# Refining a nanobody against an antibiotic biosynthesis monooxygenase

The target, an antibiotic biosynthesis monooxygenase from Actinomycetota: MTVVLAVTWVAREGEGDAVAALLRQLMPLSRAEPGCLQYDAHRDPEEPNTFFLFERYADDDALDAHSGSDYFRELVLGQALPLLASRQRTTLTPLT

The starting nanobody: EVQLVESGGGLVQAGGSLRLSCVASGIILEYTDMAWYRQPPGNERDWVATIMGKVKNYADSVKGRFTVSRDNAKNTLYLQMNSLEPEDTATYYCWDLNNNIWGQGTLVTVSS

Computed backbone of the complex, before any changes:
Amino acid sequence: MTVVLAVTWVAREGEGDAVAALLRQLMPLSRAEPGCLQYDAHRDPEEPNTFFLFERYADDDALDAHSGSDYFRELVLGQALPLLASRQRTTLTPLT
Amino acid sequence: EVQLVESGGGLVQAGGSLRLSCVASGIILEYTDMAWYRQPPGNERDWVATIMGKVKNYADSVKGRFTVSRDNAKNTLYLQMNSLEPEDTATYYCWDLNNNIWGQGTLVTVSS
Repeated sequence: MTVVLAVTWVAREGEGDAVAALLRQLMPLSRAEPGCLQYDAHRDPEEPNTFFLFERYADDDALDAHSGSDYFRELVLGQALPLLASRQRTTLTPLT
Repeated sequence: EVQLVESGGGLVQAGGSLRLSCVASGIILEYTDMAWYRQPPGNERDWVATIMGKVKNYADSVKGRFTVSRDNAKNTLYLQMNSLEPEDTATYYCWDLNNNIWGQGTLVTVSS
């Protein structure tokens, strides 16, 4: 079953551009994964520290492959998460 | 409402072990991305470990010594800390990465 995620990242004060740069690296790496069907990051023009990510994976194993990759550990866990004031993730079901 | 309550901290000698617990309410831990962070005295919070789905990741400084796990029946997150060093002295927090909720923290002091 396809896994659909809506994720909001809010960077700490002064860290918005650093988070944006990390997300620009993450998009092509994530999109290259066979099980990553969609990975789109967006920056809120009214709140430049706020980012919205829309992600789709083929199944739970595909999401686990994403979370277990070397680049996820280095870029997300090691660099991005420490720069965030908040993170929220919602799992969604597509309307058909 | 989501709440996270850490426990299990205390004073331990270098080389010792502790197991920290984080009891969750208002969420189902099995389906929630969770992390452990620590804040050494006078320093910023540092990432320690994450558990996302079945995937566990660790900071280099704790690899091989610390293990994160979940007990889904008790809705509890654990951090097993072995071979503790004085540099591990910190307040340890659990973090719900999906809802952005932090626990209150539990203090671990490692003496030489």

The site combines a helical surface with a strand. On the helices, binder Trp47, Thr50, Met52, Val55 and Asn57 cover target Asp64, Ser67, Phe72, Arg73 and Leu77. On the strand, target Arg87 and Arg89 form salt bridges with binder Asp33 and hydrogen bonds with the backbone of the CDR3 loop. Numbering is sequential along each chain, without an antibody scheme.

All structures and binding outcomes here are computer predictions, not measurements. Each round makes replacements in the current lead, initially the starting nanobody.

## Round 1

Q: What does changing lysine 54 to threonine do to binding?

A: It impairs predicted binding. In CDR2, Lys54 only grazes target Asp64, whereas Thr54 hydrogen-bonds to it. Losing a positive charge beside an acidic residue may outweigh the new bond. Lys54 stays.

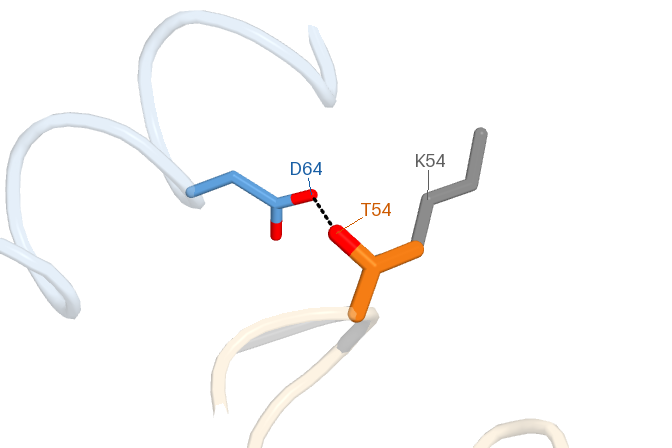
Lysine 54 to threonine beside target Asp64, with the old side chain gray, the new one orange and the target blue. Dashes in these pictures mark polar contacts in a single prediction; only those that persist from model to model count as bonds in the text.

## Round 2

Q: True or false: aspartate 33 to threonine with leucine 97 to methionine would cost some binding.

A: True, predicted binding falls sharply. In the current lead, Asp33 of CDR1 pairs with target Arg87 and Arg89, while Leu97 of CDR3 rests against Arg87 and bonds to it through the backbone. The variant cannot be placed reliably and is dropped. Lost charge pairing is a plausible cause, but neither replacement is isolated.

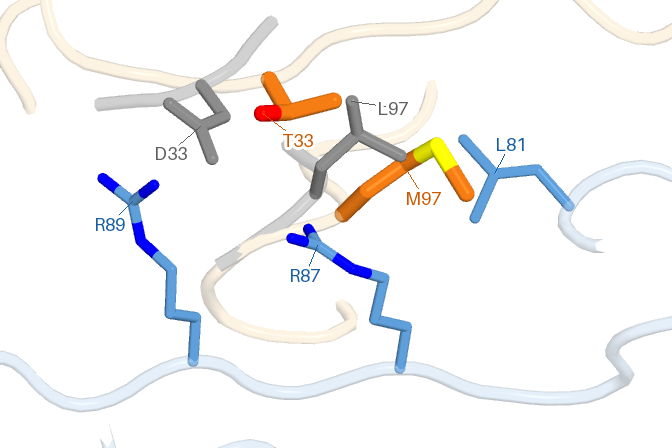
Aspartate 33 to threonine and leucine 97 to methionine, with target Leu81, Arg87 and Arg89.

## Round 3

Q: Is binding gained or reduced with glycine 53 to leucine and asparagine 99 to leucine?

A: Greatly reduced, the model predicts. Binder position 53 trades a faint contact with target Asp64 for packing against Arg89, and position 99 goes from brushing target Arg87 and Gln88 to brushing Ala85 and Ser86. CDR3 gains contacts with target Leu81 and Arg87, but binder Leu97 loses its backbone bond, and Met52 and Val55 leave target Ser67. The rearrangement seems a poor exchange, and neither leucine is kept.

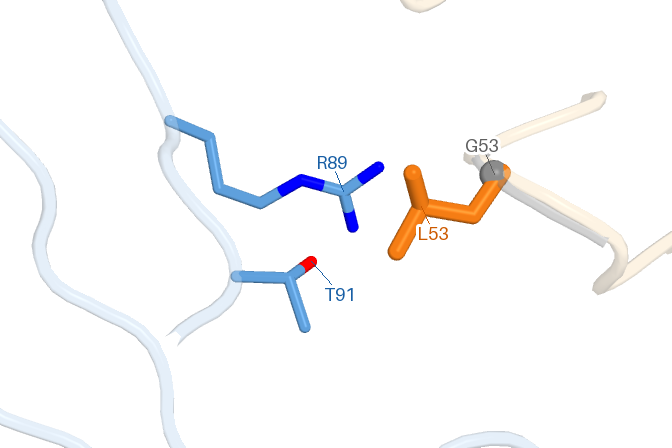
Glycine 53 to leucine near target Arg89 and Thr91, with the old binder laid onto the new pose.

## Round 4

Q: After tyrosine 31 to phenylalanine and asparagine 98 to leucine, how well does this nanobody bind?

A: Far less well, by prediction, so the current lead stands. Binder Tyr31 only skims target Arg89, while Asn98 lies against it and pairs with it backbone to backbone. That makes position 98 the likelier cause, though the variant yields no trustworthy structure to check.

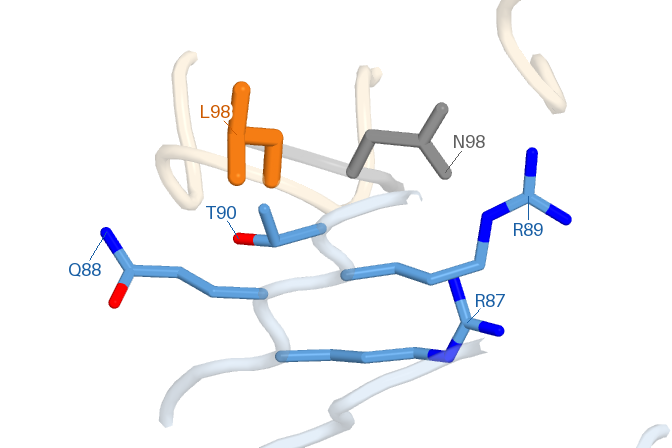
Asparagine 98 to leucine beside target Arg87 through Thr90, with the variant laid onto the earlier pose.

## Round 5

Q: Does changing methionine 52 to tyrosine damage binding?

A: It doesn't; predicted binding is about the same. Like Met52, binder Tyr52 sits against target Ser67 and Phe72, but it also reaches Arg89 and hydrogen-bonds to Arg87. The pose shifts, adding contacts with target Leu63 and Gly68 while binder Thr50 and Val55 lose their packing against target Leu77 and Ser67, respectively. Gains and losses appear to cancel, and Met52 stays.

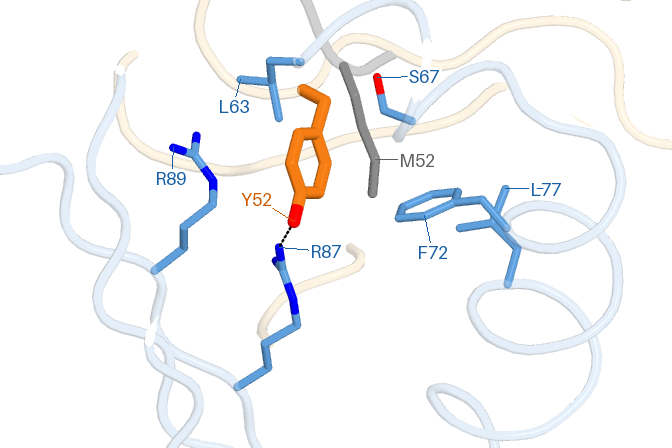
Methionine 52 to tyrosine among target Ser67, Phe72, Arg87 and Arg89.

## Round 6

Q: What are methionine 52 to serine and tryptophan 95 to glutamine likely to do to binding?

A: They are expected to diminish it severely. Binder Met52 covers target Ser67 and Phe72, and Trp95 of CDR3 lightly meets target Leu81 and Arg87. Smaller, polar side chains probably remove useful packing, but the variant's placement is too uncertain to show where. Both are discarded.

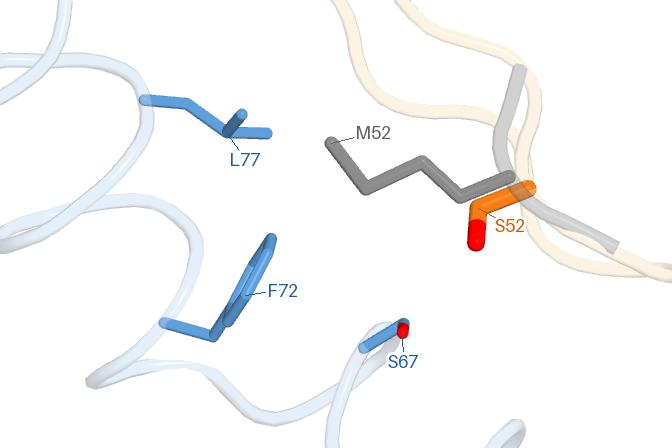
Methionine 52 to serine, with target Ser67, Phe72 and Leu77.

## Round 7

Q: What do asparagine 57 to serine and asparagine 98 to glutamine do to binding?

A: They greatly impair modelled binding and are not kept. Binder Asn57 hydrogen-bonds to target Arg73 and the Ser67 backbone and leans on Leu77; the shorter serine scarcely reaches Ser67 or Leu77. Binder Gln98 gives up backbone pairing with target Arg89 for a bond to Gln88, and the salt bridge from binder Asp33 to target Arg87 disappears. Both halves of the site lose contacts, so neither replacement can be singled out.

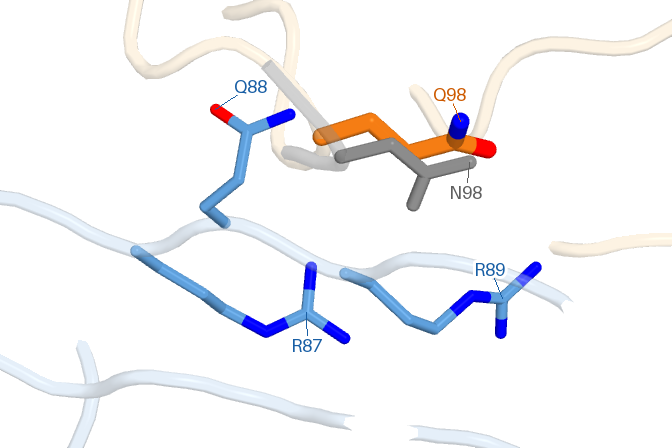
Asparagine 98 to glutamine, with target Arg87, Gln88 and Arg89.

## Round 8

Q: True or false: aspartate 33 to methionine with leucine 97 to glutamine would cost some binding.

A: True, and the predicted loss is large. The binder gives up both the carboxylate facing target Arg87 and Arg89 and the leucine lying against Arg87. Either could matter, and no dependable pose emerges. The current lead is unchanged.

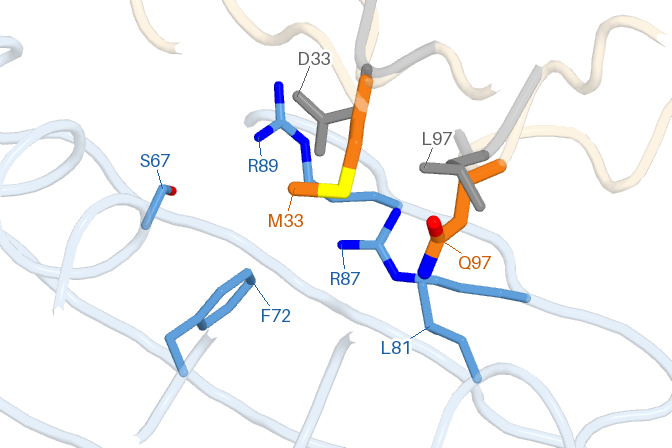
Aspartate 33 to methionine and leucine 97 to glutamine, laid onto the earlier pose near target Phe72, Leu81, Arg87 and Arg89.

## Round 9

Q: Is binding gained or reduced with aspartate 33 to tyrosine?

A: Sharply reduced in the prediction, with no convincing placement of the binder. This round isolates Asp33, whose salt bridges to target Arg87 and Arg89 a neutral ring cannot reproduce. Threonine and methionine are also uncharged, suggesting that this position needs its negative charge. Asp33 stays.

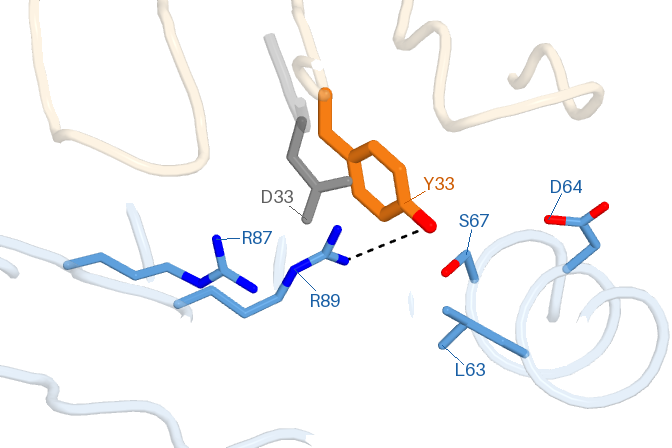
Aspartate 33 to tyrosine, with target Asp64, Ser67, Arg87 and Arg89.

## Round 10

Q: After leucine 29 to valine and threonine 32 to valine, how well does this nanobody bind?

A: Better than before, the model predicts, and this variant becomes the current lead. Neither CDR1 position touches the target consistently, before or after, so contacts do not explain the gain. One or both valines might help shape the loop carrying Asp33.

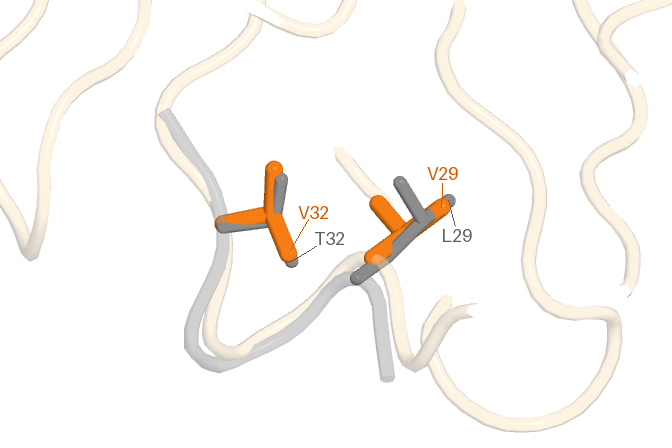
Leucine 29 to valine and threonine 32 to valine, with no target residue close enough to draw.

## Round 11

Q: Do valine 55 to leucine and leucine 97 to aspartate damage binding?

A: They do; computed binding suffers badly, and both are dropped. Binder Val55 fits against target Asp64, Ser67 and Gly68, and Leu97 against target Arg87. The variant has no reliable pose. Leucine may crowd the helix, or aspartate, despite its complementary charge, may be a poor substitute for nonpolar packing along the arginine.

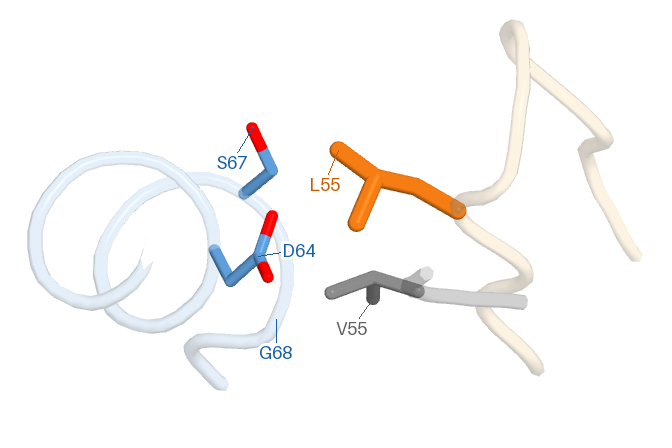
Valine 55 to leucine, with target Asp64, Ser67 and Gly68.

## Round 12

Q: What is changing asparagine 100 to aspartate likely to do to binding?

A: It is predicted to diminish it greatly. Binder Asp100 still lies against target Ser86 but loses the backbone pairing with Arg87, and binder Asn98 lets go of target Arg89. The two side chains have similar shapes, so the added charge presumably disturbs how CDR3 lines up with the strand. Asn100 stays.

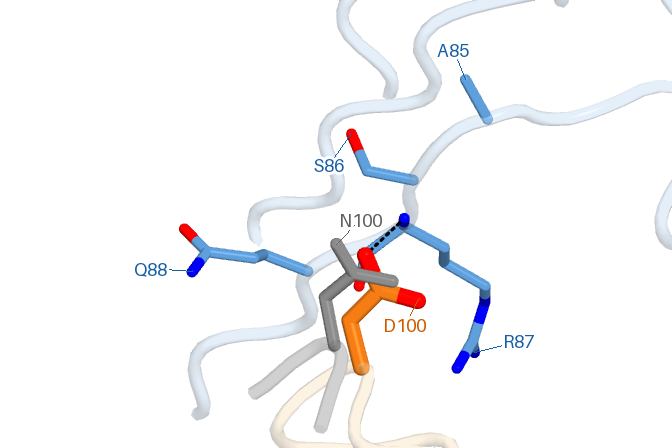
Asparagine 100 to aspartate beside target Ala85 through Gln88.

## Round 13

Q: What does changing threonine 50 to valine do to binding?

A: It leaves predicted binding essentially unchanged. Thr50 only brushes target Leu77 in the current lead, whereas Val50 packs against it, and the backbone of binder Tyr58 gains a bond to target Arg73. A nonpolar side chain suits a neighboring leucine, but the added contacts bring no clear benefit. Thr50 stays.

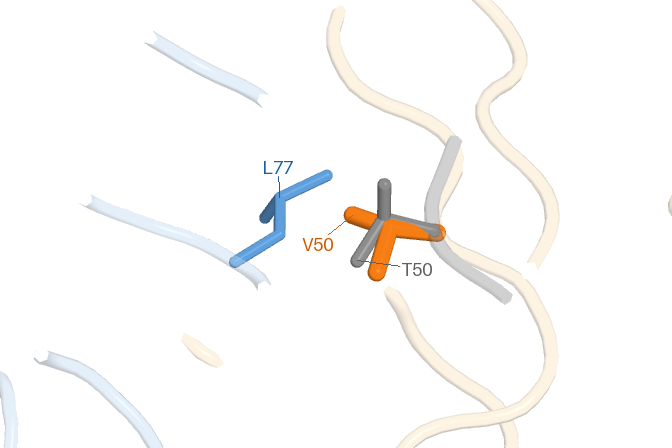
Threonine 50 to valine beside target Leu77.

## Round 14

Q: True or false: leucine 97 to tyrosine with asparagine 100 to tryptophan would cost some binding.

A: True, much of the predicted binding is lost. Binder Leu97 and Asn100 both hold target Arg87 through their backbones, while packing against Arg87 and Ser86, respectively. Large rings may obstruct that close approach, though the model settles on no clear arrangement. Neither is kept.

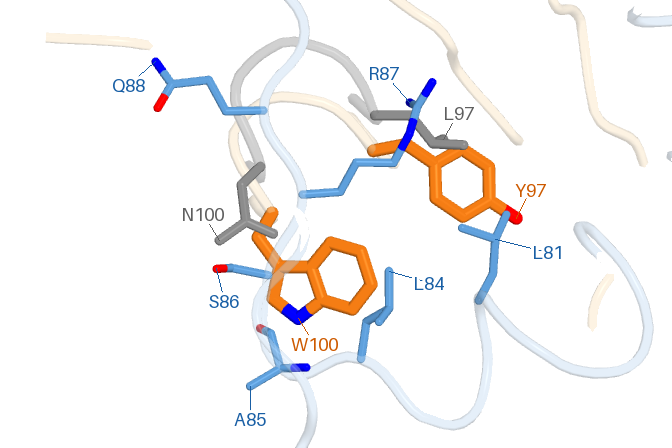
Leucine 97 to tyrosine and asparagine 100 to tryptophan, with target Leu81, Ser86 and Arg87.

## Round 15

Q: Is binding gained or reduced with asparagine 57 to lysine and tyrosine 58 to phenylalanine?

A: Heavily reduced, by prediction, so the current lead stands. Binder Asn57 bonds to the backbone of target Ser67 and touches Leu77, while Tyr58 hardly reaches target Arg73. Lysine could forfeit that bond and repel Arg73, but without a credible pose or separate replacements this remains an inference.

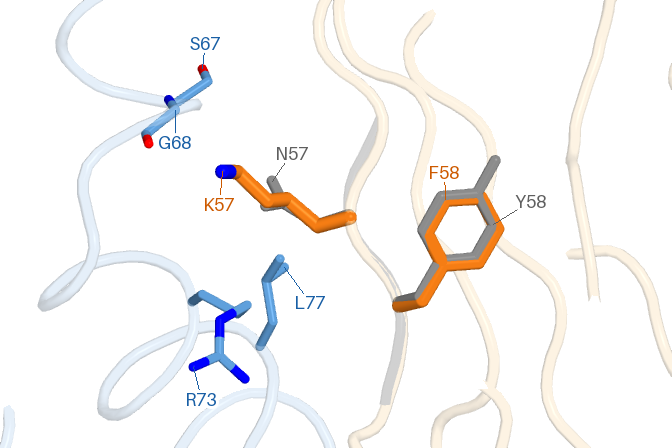
Asparagine 57 to lysine and tyrosine 58 to phenylalanine, laid onto the earlier pose near target Ser67, Gly68, Arg73 and Leu77.

## Round 16

Q: After glycine 53 to arginine, how well does this nanobody bind?

A: It is expected to bind better, and Arg53 joins the current lead. Where glycine just grazes target Asp64, arginine packs against target Asp60 and Asp64 and forms salt bridges with both. Binder Lys54 also settles against Asp64. A long, positive side chain seems to suit this acidic patch, offering charge pairing that the leucine of round 3 cannot.

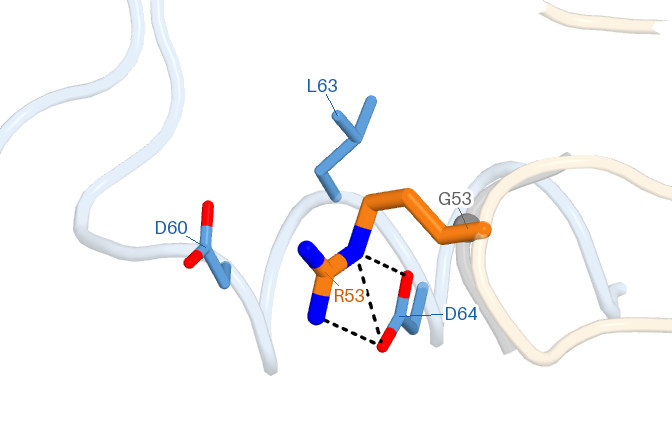
Glycine 53 to arginine, with target Asp60, Leu63 and Asp64.

## Round 17

Q: Does changing asparagine 98 to leucine, on its own, damage binding?

A: It does; predicted binding suffers greatly. Binder Leu98 still rests on target Arg89 but loses the backbone pairing. At target Arg87, binder Trp95 and Leu97 lose their packing and Asn100 its backbone bond. A new salt bridge from binder Lys54 to target Asp61 does not compensate. Together with rounds 4 and 7, this suggests that asparagine helps hold CDR3 in shape. Asn98 stays.

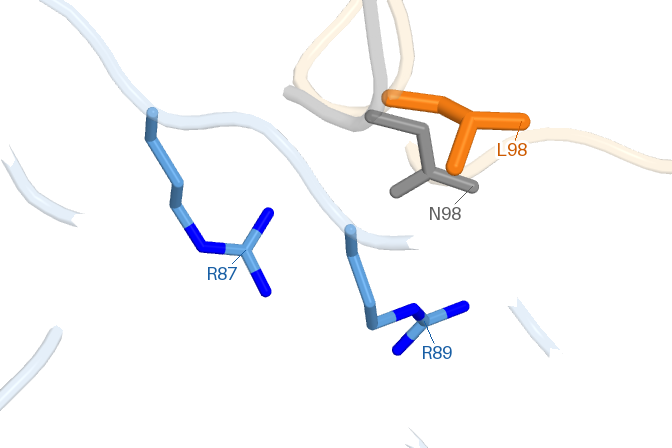
Asparagine 98 to leucine, with target Arg87 and Arg89.

## What this target wants

The best design comes from round 16 and is predicted to bind far better than the start, with a confidently modelled interface. It carries leucine 29 to valine, threonine 32 to valine and glycine 53 to arginine.

Its sequence: EVQLVESGGGLVQAGGSLRLSCVASGIIVEYVDMAWYRQPPGNERDWVATIMRKVKNYADSVKGRFTVSRDNAKNTLYLQMNSLEPEDTATYYCWDLNNNIWGQGTLVTVSS

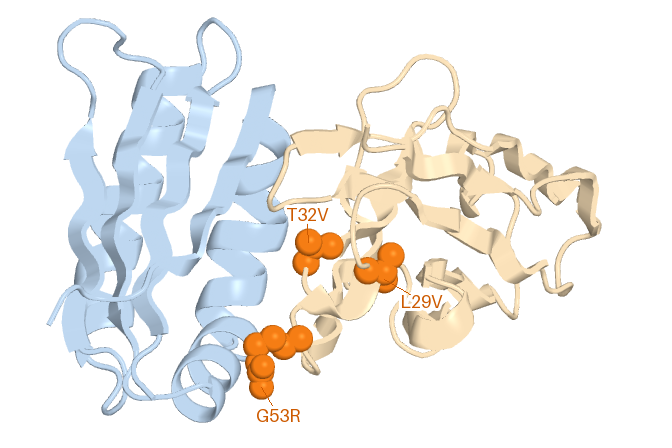
The whole final complex, with the target pale blue, the binder pale orange and the side chains that differ from the start as orange spheres.

At the strand, the predictions favor a negative binder Asp33 facing target Arg87 and Arg89, and a CDR3 that keeps its backbone bonds, with nonpolar Leu97 and neutral Asn98 and Asn100. Away from the interface, they favor the CDR1 valines, tested only as a pair.

At the helices, they favor positive binder Arg53 and Lys54 by target Asp60 and Asp64, a sizeable side chain at binder position 52 over target Phe72, compact Val55 and hydrogen-bonding Asn57. Binder Trp47 and either threonine or valine at 50 cover target Leu77, while the binder's own Asp60 pairs with target Arg73.

The predictions argue against neutralizing binder position 33 or 54, or replacing the asparagines at 98 and 100. They also disfavor every variant that alters Leu97 or Asn57, although those replacements are never tested alone. Above all, they do not reward new contacts made at the expense of the backbone pairing along the target's strand.